# Design review: an antibody Fv against a Burkholderia phage tail assembly protein

The target is a phage tail assembly protein from Burkholderia, or possibly one domain of it.

Target sequence: MTDHDNTAPAAPEHPETLTLVLRKPIQMKGDTVAYSQLELREPTVDELDRSLKAGDTSLANNAALIAFITGIPVQAVRNLGKRDFEEAVTYLQGF

Starting heavy and light chains, each numbered sequentially: VH: QVQLVQSGGEVKKPGASVKVSCKASGYSSRFYLISWVRQAPGQGLEWMGWINHISGLTNYEQKFQGRVTMTTDTSTGTAYMELRSLTSDDTAVYYCARFHVLFFYSRDNSDTFVWGQGTTVTVSS VL: DIQLTQSPDSLAVSLGERATINCKSSQSLLEEDYGESALAWYQQKPGQPPKLLIYWASTRLSGVPDRFSGSGSGTDFTLTISSLQAEDVAVYYCQQFLTLPYTFGGGTKVDIK

Modelled complex:
Amino acid sequence: MTDHDNTAPAAPEHPETLTLVLRKPIQMKGDTVAYSQLELREPTVDELDRSLKAGDTSLANNAALIAFITGIPVQAVRNLGKRDFEEAVTYLQGF
Amino acid sequence: QVQLVQSGGEVKKPGASVKVSCKASGYSSRFYLISWVRQAPGQGLEWMGWINHISGLTNYEQKFQGRVTMTTDTSTGTAYMELRSLTSDDTAVYYCARFHVLFFYSRDNSDTFVWGQGTTVTVSS
Amino acid sequence: DIQLTQSPDSLAVSLGERATINCKSSQSLLEEDYGESALAWYQQKPGQPPKLLIYWASTRLSGVPDRFSGSGSGTDFTLTISSLQAEDVAVYYCQQFLTLPYTFGGGTKVDIK
Repeated sequence: MTDHDNTAPAAPEHPETLTLVLRKPIQMKGDTVAYSQLELREPTVDELDRSLKAGDTSLANNAALIAFITGIPVQAVRNLGKRDFEEAVTYLQGF
Repeated sequence: QVQLVQSGGEVKKPGASVKVSCKASGYSSRFYLISWVRQAPGQGLEWMGWINHISGLTNYEQKFQGRVTMTTDTSTGTAYMELRSLTSDDTAVYYCARFHVLFFYSRDNSDTFVWGQGTTVTVSS
Repeated sequence: DIQLTQSPDSLAVSLGERATINCKSSQSLLEEDYGESALAWYQQKPGQPPKLLIYWASTRLSGVPDRFSGSGSGTDFTLTISSLQAEDVAVYYCQQFLTLPYTFGGGTKVDIK
């Protein structure tokens, strides 16, 4: 065990990628394939623009963005638990 | 902390155009939209549209379609709103407002809404 | 577009008394998958841009005094100032953020009687 210096760490960096382990796995209705984590990263400009056109509601647009980034079907993304959804959005907002 | 600084007030004649600037300073996420909202004297807030400051993708309220052009200069972090064919009904304070595209679903909304100070445009003959 | 109707257009309230502002939406603002109503309240003082007070109908933004509370769901919402202070003289706006365009109510002017 090495001694740490007493200097406060530098301001935390926002990680370029995040593996978010879900509290509850998600899946498409009636499907046996489940997803237990999200692989998140900075969205591309194209993914952002496509998400803004994806649906009629802000929720639909946010779910589409996560789906584009992760490759998970949007129907399954809409089944995210509220806390997991908020954590994903909070990470993406940091870009 | 992000601040939005807008260009100074302008007086215009009917039929002219006005172009208002909105520059972000401080920390600036690449992942946001700039909305434009106006407020006529003694009236409420009226949404005009938004622009993705990186791609230039726009969404205009139908009332302004054909008269408004929103643009950005990504090298300076500046958004612009141009309103053409002005009438006295366009006299208002024009605000820019930044928000994250994932609006309200974040656990941390302390800096989600940033408004510029407003730009007064007076249209008189 | 979702229309928001505020009432009253203005009110005068004695210092320390309760002010009540209503906002009615032309359609439900309930985001069913999320379980919250997409309604925000703003305060605007003369010569200043709007300031967010409340979102998701009842969630106060950090730093907003406890005397401000929001209630309601679906189509009918209320902003209450439990004990009006001098600095609360302003125009108050509701805004929906369910669908674009994110429309505003017409505003309610609050003054001291």

All structures and binding outcomes here are computed predictions, and none is a measurement.

## Candidate 1

Leucine in place of heavy Phe31, phenylalanine in place of heavy Leu102 and glutamate in place of light Asp33 are together expected to enhance affinity greatly over the starting design. Heavy Leu31 still touches target Pro43 and Leu48 but gives up Leu65, Leu92 and Phe95. Heavy Phe102 lies against the same target residues as the leucine did, Asn62, Leu65, Val89 and Leu92, and its ring may fill this mostly hydrophobic patch better. Light Glu33 keeps the salt bridge to target Arg78. No substitution can be credited alone, and all three carry forward in the best design so far.

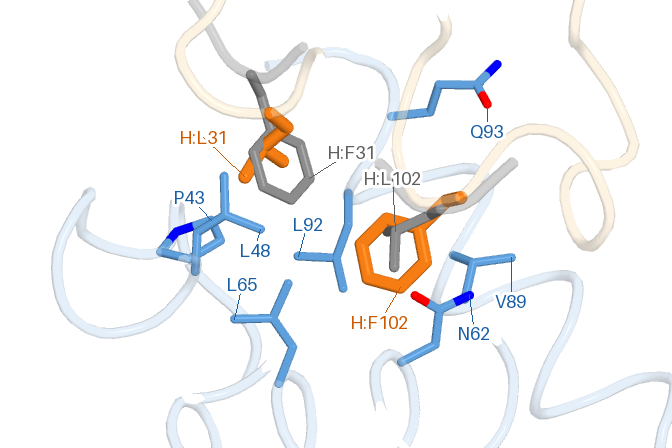
Heavy Phe102 and Leu31 near target Leu48, Leu65 and Leu92, with old side chains gray, new ones orange and target residues blue. Each close-up shows one of several predicted models, with close polar atoms joined by dashes; the description keeps to bonds found in a majority of the models.

## Candidate 2

Tyrosines in place of heavy Leu31 and light Glu36, with lysine in place of light Leu100, are expected to reduce affinity relative to candidate 1. Heavy Tyr31 adds hydrogen bonds to target Glu42 and the Pro43 backbone, and light Lys100 bonds to the target backbone. However, light Tyr36 trades a salt bridge with target Lys82 for a neutral hydrogen bond and packing, while heavy Tyr105 loses its hydrogen bonds to target Ser58 and Leu59. These losses may outweigh the gains, and candidate 1 stays.

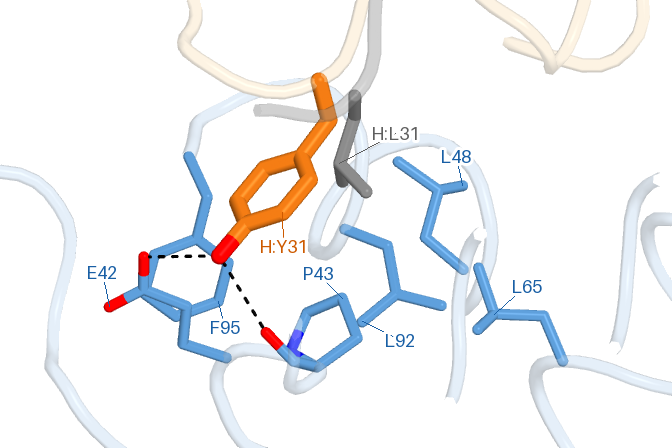
Tyrosine in place of heavy Leu31, near target Glu42, Pro43, Leu48 and Phe95.

## Candidate 3

With alanine in place of heavy Ser55 and methionine in place of heavy Tyr105, affinity is expected to fall sharply. The complex cannot be modelled reliably, so only the old contacts offer clues. Heavy Ser55 hydrogen-bonds to target Asp49, while heavy Tyr105 bonds to target Ser58 and the Leu59 backbone and rests against Phe85. Neither replacement has a hydroxyl, which may explain the loss.

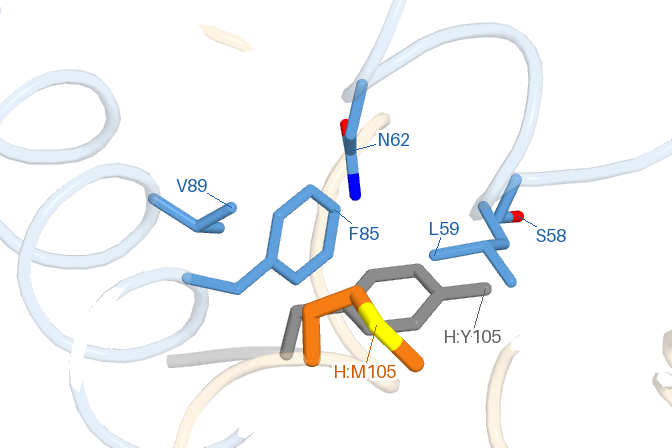
Methionine in place of heavy Tyr105, near target Ser58, Leu59 and Phe85.

## Candidate 4

Leucine in place of heavy Phe102 and arginine in place of heavy Thr112 are expected to reduce affinity greatly. The leucine shifts away from target Val89 and Leu92 toward Leu52 and Asn61, and the arginine only grazes target Gln93, where the threonine packed. The long, charged arginine may displace this loop, though the smaller side chain at heavy 102 could also contribute.

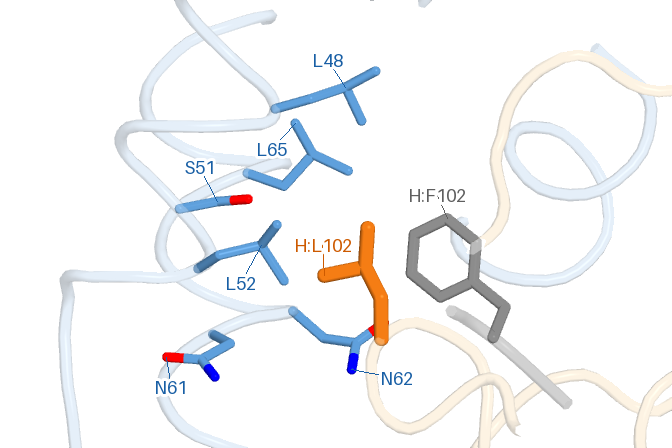
Leucine in place of heavy Phe102 near target Leu52, Asn62 and Leu65, with the old binder laid onto the new pose.

## Candidate 5

Putting tryptophan in place of heavy Asn52 and threonine in place of heavy His100 is expected to reduce affinity. The tryptophan exchanges a hydrogen bond to target Asp49 for packing against Leu48 and Leu52, and the threonine loses the histidine's contact with target Gln93. Heavy Leu33 also comes away from target Leu52, so the bulky indole may crowd its neighbors.

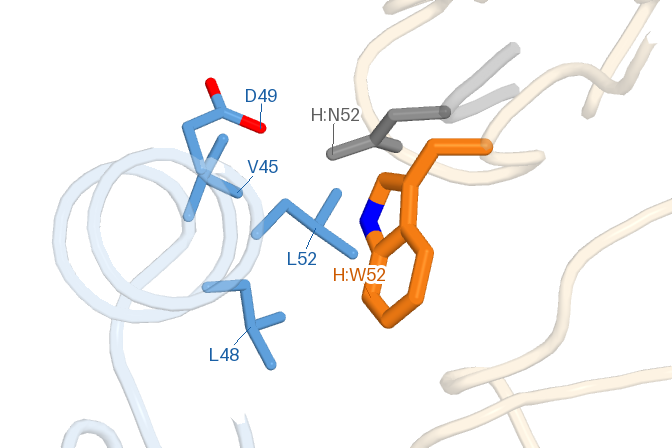
Tryptophan in place of heavy Asn52, near target Leu48, Asp49 and Leu52.

## Candidate 6

A large drop in affinity is expected from lysine in place of heavy Arg30 and isoleucine in place of heavy Leu33. Lysine preserves the salt bridge to target Glu42 but lacks arginine's hydrogen bond to the Pro43 backbone. Isoleucine, branched nearer its backbone, scarcely reaches target Leu52. These modest changes do not fully explain so large a drop.

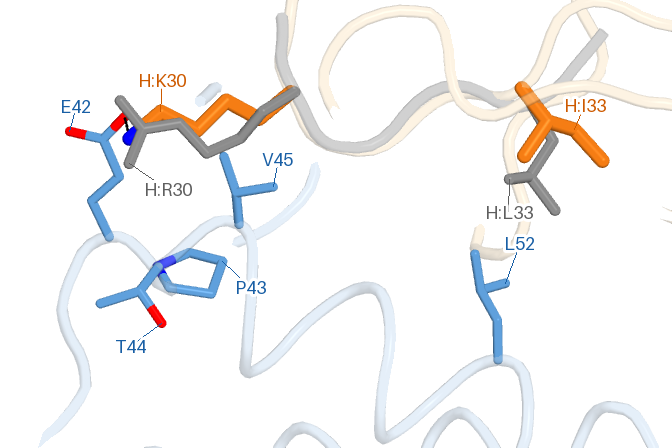
Heavy Lys30 and Ile33, near target Glu42, Val45 and Leu52.

## Candidate 7

Aspartate in place of heavy Ser55, together with glutamine in place of heavy Arg107, is expected to reduce affinity substantially. The aspartate puts a negative charge beside target Asp49, where serine offered a hydrogen bond. The glutamine keeps the backbone hydrogen bond to target Thr90 but leaves Glu86. Repulsion between the aspartates is the likelier cause, although it is not tested alone.

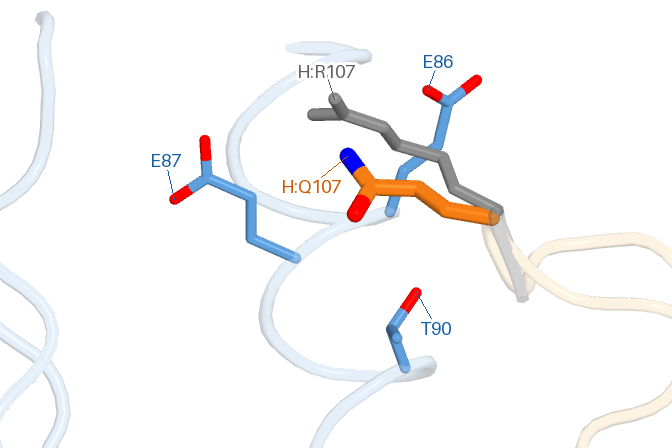
Glutamine in place of heavy Arg107, near target Glu86, Glu87 and Thr90.

## Candidate 8

Isoleucine in place of heavy Ser29, tyrosine in place of heavy Val101 and tryptophan in place of heavy Tyr105 are expected to reduce affinity severely. No dependable binding arrangement emerges. All three side chains grow, at sites that previously met the target Phe95 backbone, Leu48 and the Ser58 region, respectively. Crowding is plausible, as is the loss of the heavy Tyr105 hydroxyl.

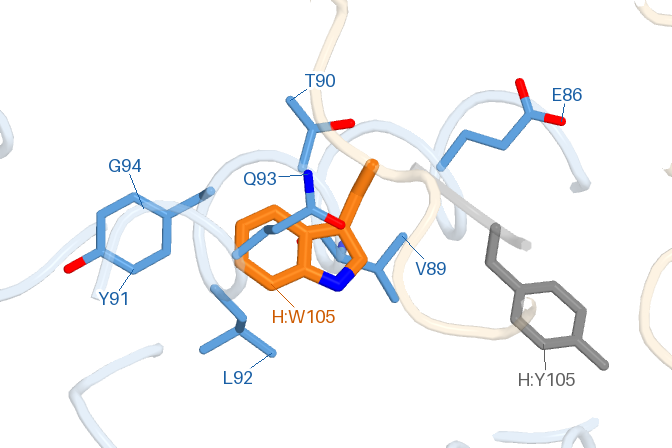
Tryptophan in place of heavy Tyr105, with the variant laid onto the earlier design's pose and target Glu86, Val89 and Gln93 drawn.

## Candidate 9

With isoleucine in place of heavy Phe102 and threonine in place of light Tyr102, expected affinity is far lower. The placement on the target is too uncertain to read contacts. Isoleucine may fit poorly where the ring covered target Leu65, Val89 and Leu92. Light Tyr102 only brushes target Ser58, but it could help support the neighboring loops.

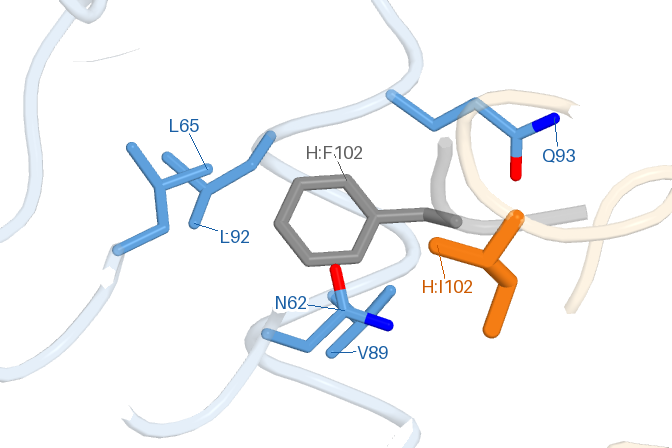
Isoleucine in place of heavy Phe102, near target Leu65, Val89 and Leu92.

## Candidate 10

Asparagine in place of heavy Ser106 and leucine in place of heavy Arg107 are expected to reduce affinity markedly. This complex also lacks a trustworthy model. The small heavy Ser106 hydrogen-bonds to target Thr90 and Gln93, a fit that asparagine may be too long to reproduce. Leucine also brings a nonpolar side chain to a position beside acidic target Glu86.

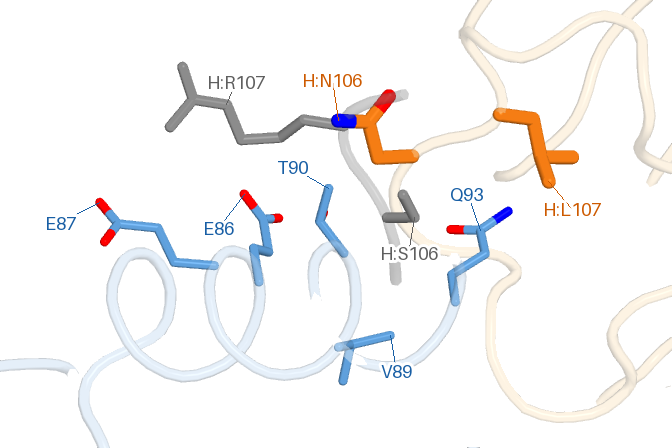
Heavy Asn106 and Leu107, near target Glu86, Thr90 and Gln93.

## Candidate 11

Asparagine in place of heavy Ser29, leucine in place of heavy Asn52 and lysine in place of heavy Asp108 are expected to leave affinity about the same. Each exchanges a hydrogen bond for packing, against target Phe95, Leu52 and Thr90, respectively. The original bonds thus appear replaceable, though gains and losses may cancel. Candidate 1 remains the best design so far.

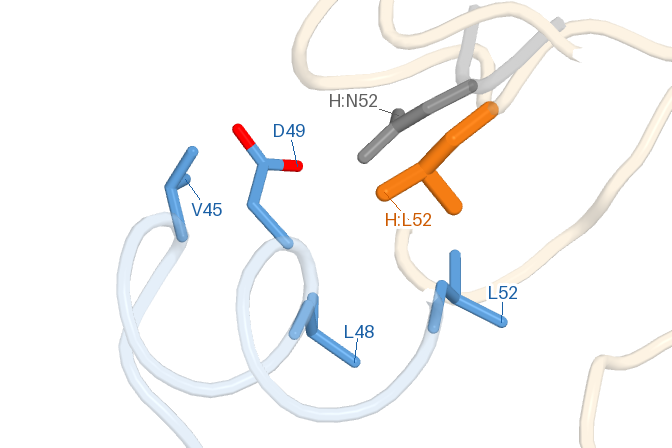
Leucine in place of heavy Asn52, near target Leu48, Asp49 and Leu52.

## Candidate 12

Leucine in place of heavy Phe102, paired with tyrosine in place of light Leu98, is expected to reduce affinity. The leucine touches the same target residues as the ring, while light Tyr98 gains packing on target Thr57 and a backbone hydrogen bond to Ser58. Heavy Tyr105 loses its bond to target Ser58. Taken with candidates 1 and 4, this suggests that phenylalanine fills its patch better than leucine.

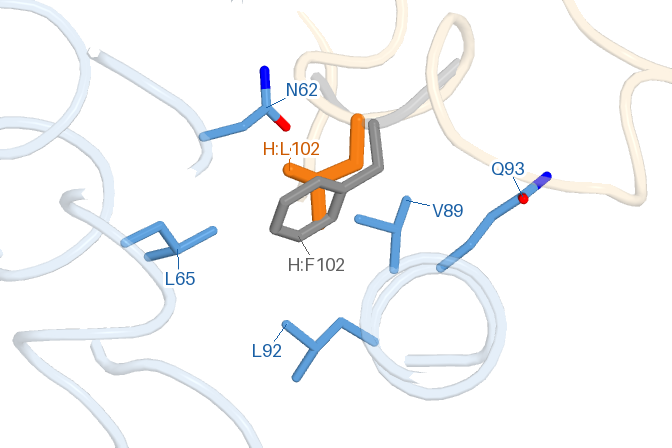
Leucine in place of heavy Phe102, near target Asn62, Leu65, Val89 and Leu92.

## Candidate 13

Threonine in place of heavy Leu31 and tryptophan in place of heavy Phe102 are expected to reduce affinity by a wide margin. The threonine leaves target Pro43 and Leu48 for Phe95, and the tryptophan trades target Asn62 for Gln93. Heavy Ser29, Arg30 and Leu57 also lose contacts. The indole may be too large, or the threonine too small and polar for a hydrophobic site.

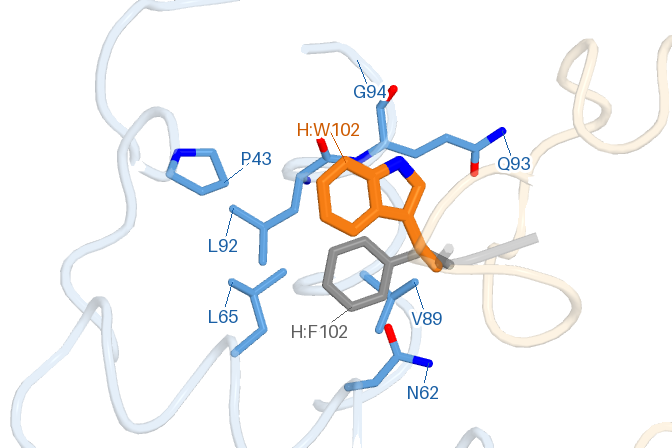
Tryptophan in place of heavy Phe102, near target Leu65, Val89, Leu92 and Gln93.

## Candidate 14

Phenylalanine in place of heavy Asn52 and serine in place of heavy His100 are expected to enhance affinity. The ring gives up the hydrogen bond to target Asp49 and settles against Leu48 and Leu52, as tryptophan did in candidate 5, but here heavy Leu33 keeps its contact. The serine hardly touches target Gln93, which heavy Phe102 now reaches. A better-sized ring, extra room from the serine, or both may account for the gain. Both substitutions carry forward in the new best design so far.

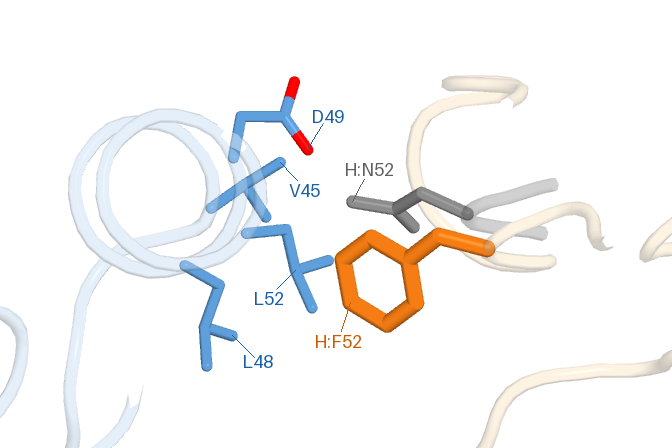
Phenylalanine in place of heavy Asn52, near target Leu48, Asp49 and Leu52.

## Candidate 15

Valine in place of heavy Ile54 and serine in place of heavy Arg107 are expected to make little difference to affinity relative to candidate 14. Valine still meets target Val45. Serine keeps the backbone hydrogen bond to target Thr90 and adds one from its hydroxyl, while light Tyr34 loses contact with target Glu86. A positive charge at heavy 107 thus seems unnecessary. Neither substitution is kept.

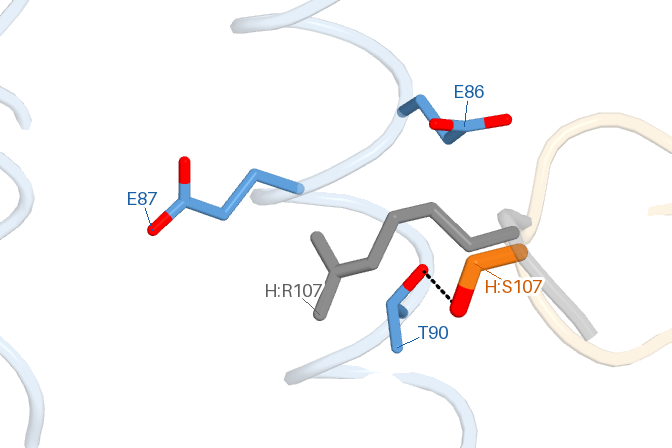
Serine in place of heavy Arg107, near target Glu86, Glu87 and Thr90.

## Candidate 16

With serine in place of heavy Asp108 and isoleucine in place of light Leu100, expected affinity is essentially unchanged. Heavy 108 loses its backbone hydrogen bond to target Gln93, perhaps offset as heavy Ser100 bonds to that residue and heavy Arg107 pairs with target Glu86. Light 100 only skims target Asp56 with either side chain. Candidate 14 stays.

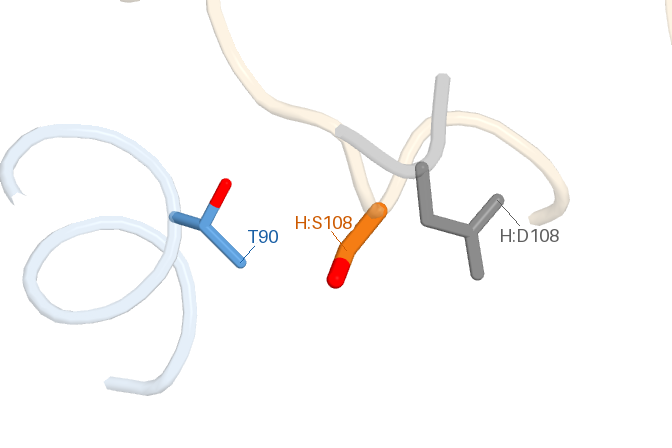
Serine in place of heavy Asp108, near target Thr90.

## Candidate 17

Isoleucine in place of light Leu100 and lysine in place of light Pro101 are expected to keep affinity level. Light Ile100 gains a backbone hydrogen bond to target Asp56, while light Leu98 comes away from target Thr57. Light 101 makes no lasting target contact before or after, which may explain its tolerance. These substitutions are not retained.

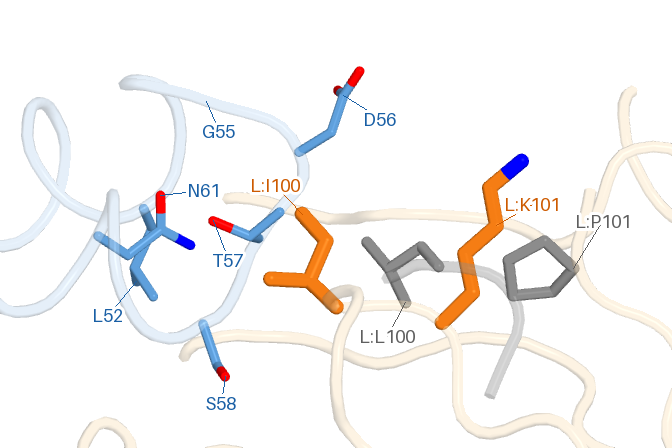
Light Ile100 and Lys101, with target Asp56, Thr57 and Ser58 drawn.

## The final design

Candidate 14 is the best overall, carrying heavy Leu31, Phe52, Ser100 and Phe102 and light Glu33. It is expected to bind far more tightly than the starting design, although its modelled interface is only moderately confident.

Final sequences: VH: QVQLVQSGGEVKKPGASVKVSCKASGYSSRLYLISWVRQAPGQGLEWMGWIFHISGLTNYEQKFQGRVTMTTDTSTGTAYMELRSLTSDDTAVYYCARFSVFFFYSRDNSDTFVWGQGTTVTVSS VL: DIQLTQSPDSLAVSLGERATINCKSSQSLLEEEYGESALAWYQQKPGQPPKLLIYWASTRLSGVPDRFSGSGSGTDFTLTISSLQAEDVAVYYCQQFLTLPYTFGGGTKVDIK

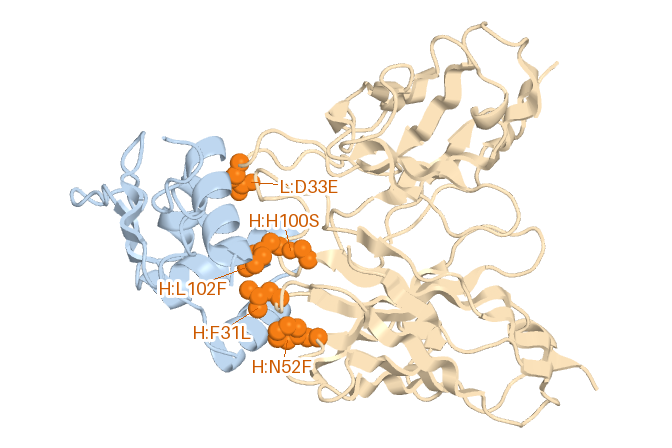
The final complex, with the target pale blue, the binder pale orange and side chains that differ from the start as orange spheres.

## What this target wants

The predictions favor well-fitted hydrophobic side chains on two target patches: phenylalanine at heavy 102 against Leu65, Val89 and Leu92, and phenylalanine at heavy 52, alongside serine at heavy 100, against Leu48 and Leu52. Heavy Leu31, Leu33, Trp50 and Leu57 complete the packing around the second patch.

Around these, the predictions favor keeping the hydroxyls of heavy Tyr105, Ser55 and Ser106, which face target Ser58, Asp49 and Gln93. They also favor complementary charges, with heavy Arg30 against target Glu42, light Glu33 against target Arg78 and light Glu36 against target Lys82. Heavy 54 accepts valine and heavy 107 accepts serine, while heavy 108 and light 101 appear tolerant.

The predictions disfavor tryptophan at heavy 52, 102 or 105, aliphatic side chains at heavy 102, and a negative charge beside target Asp49. Because every candidate combines substitutions, each single-position preference remains an inference.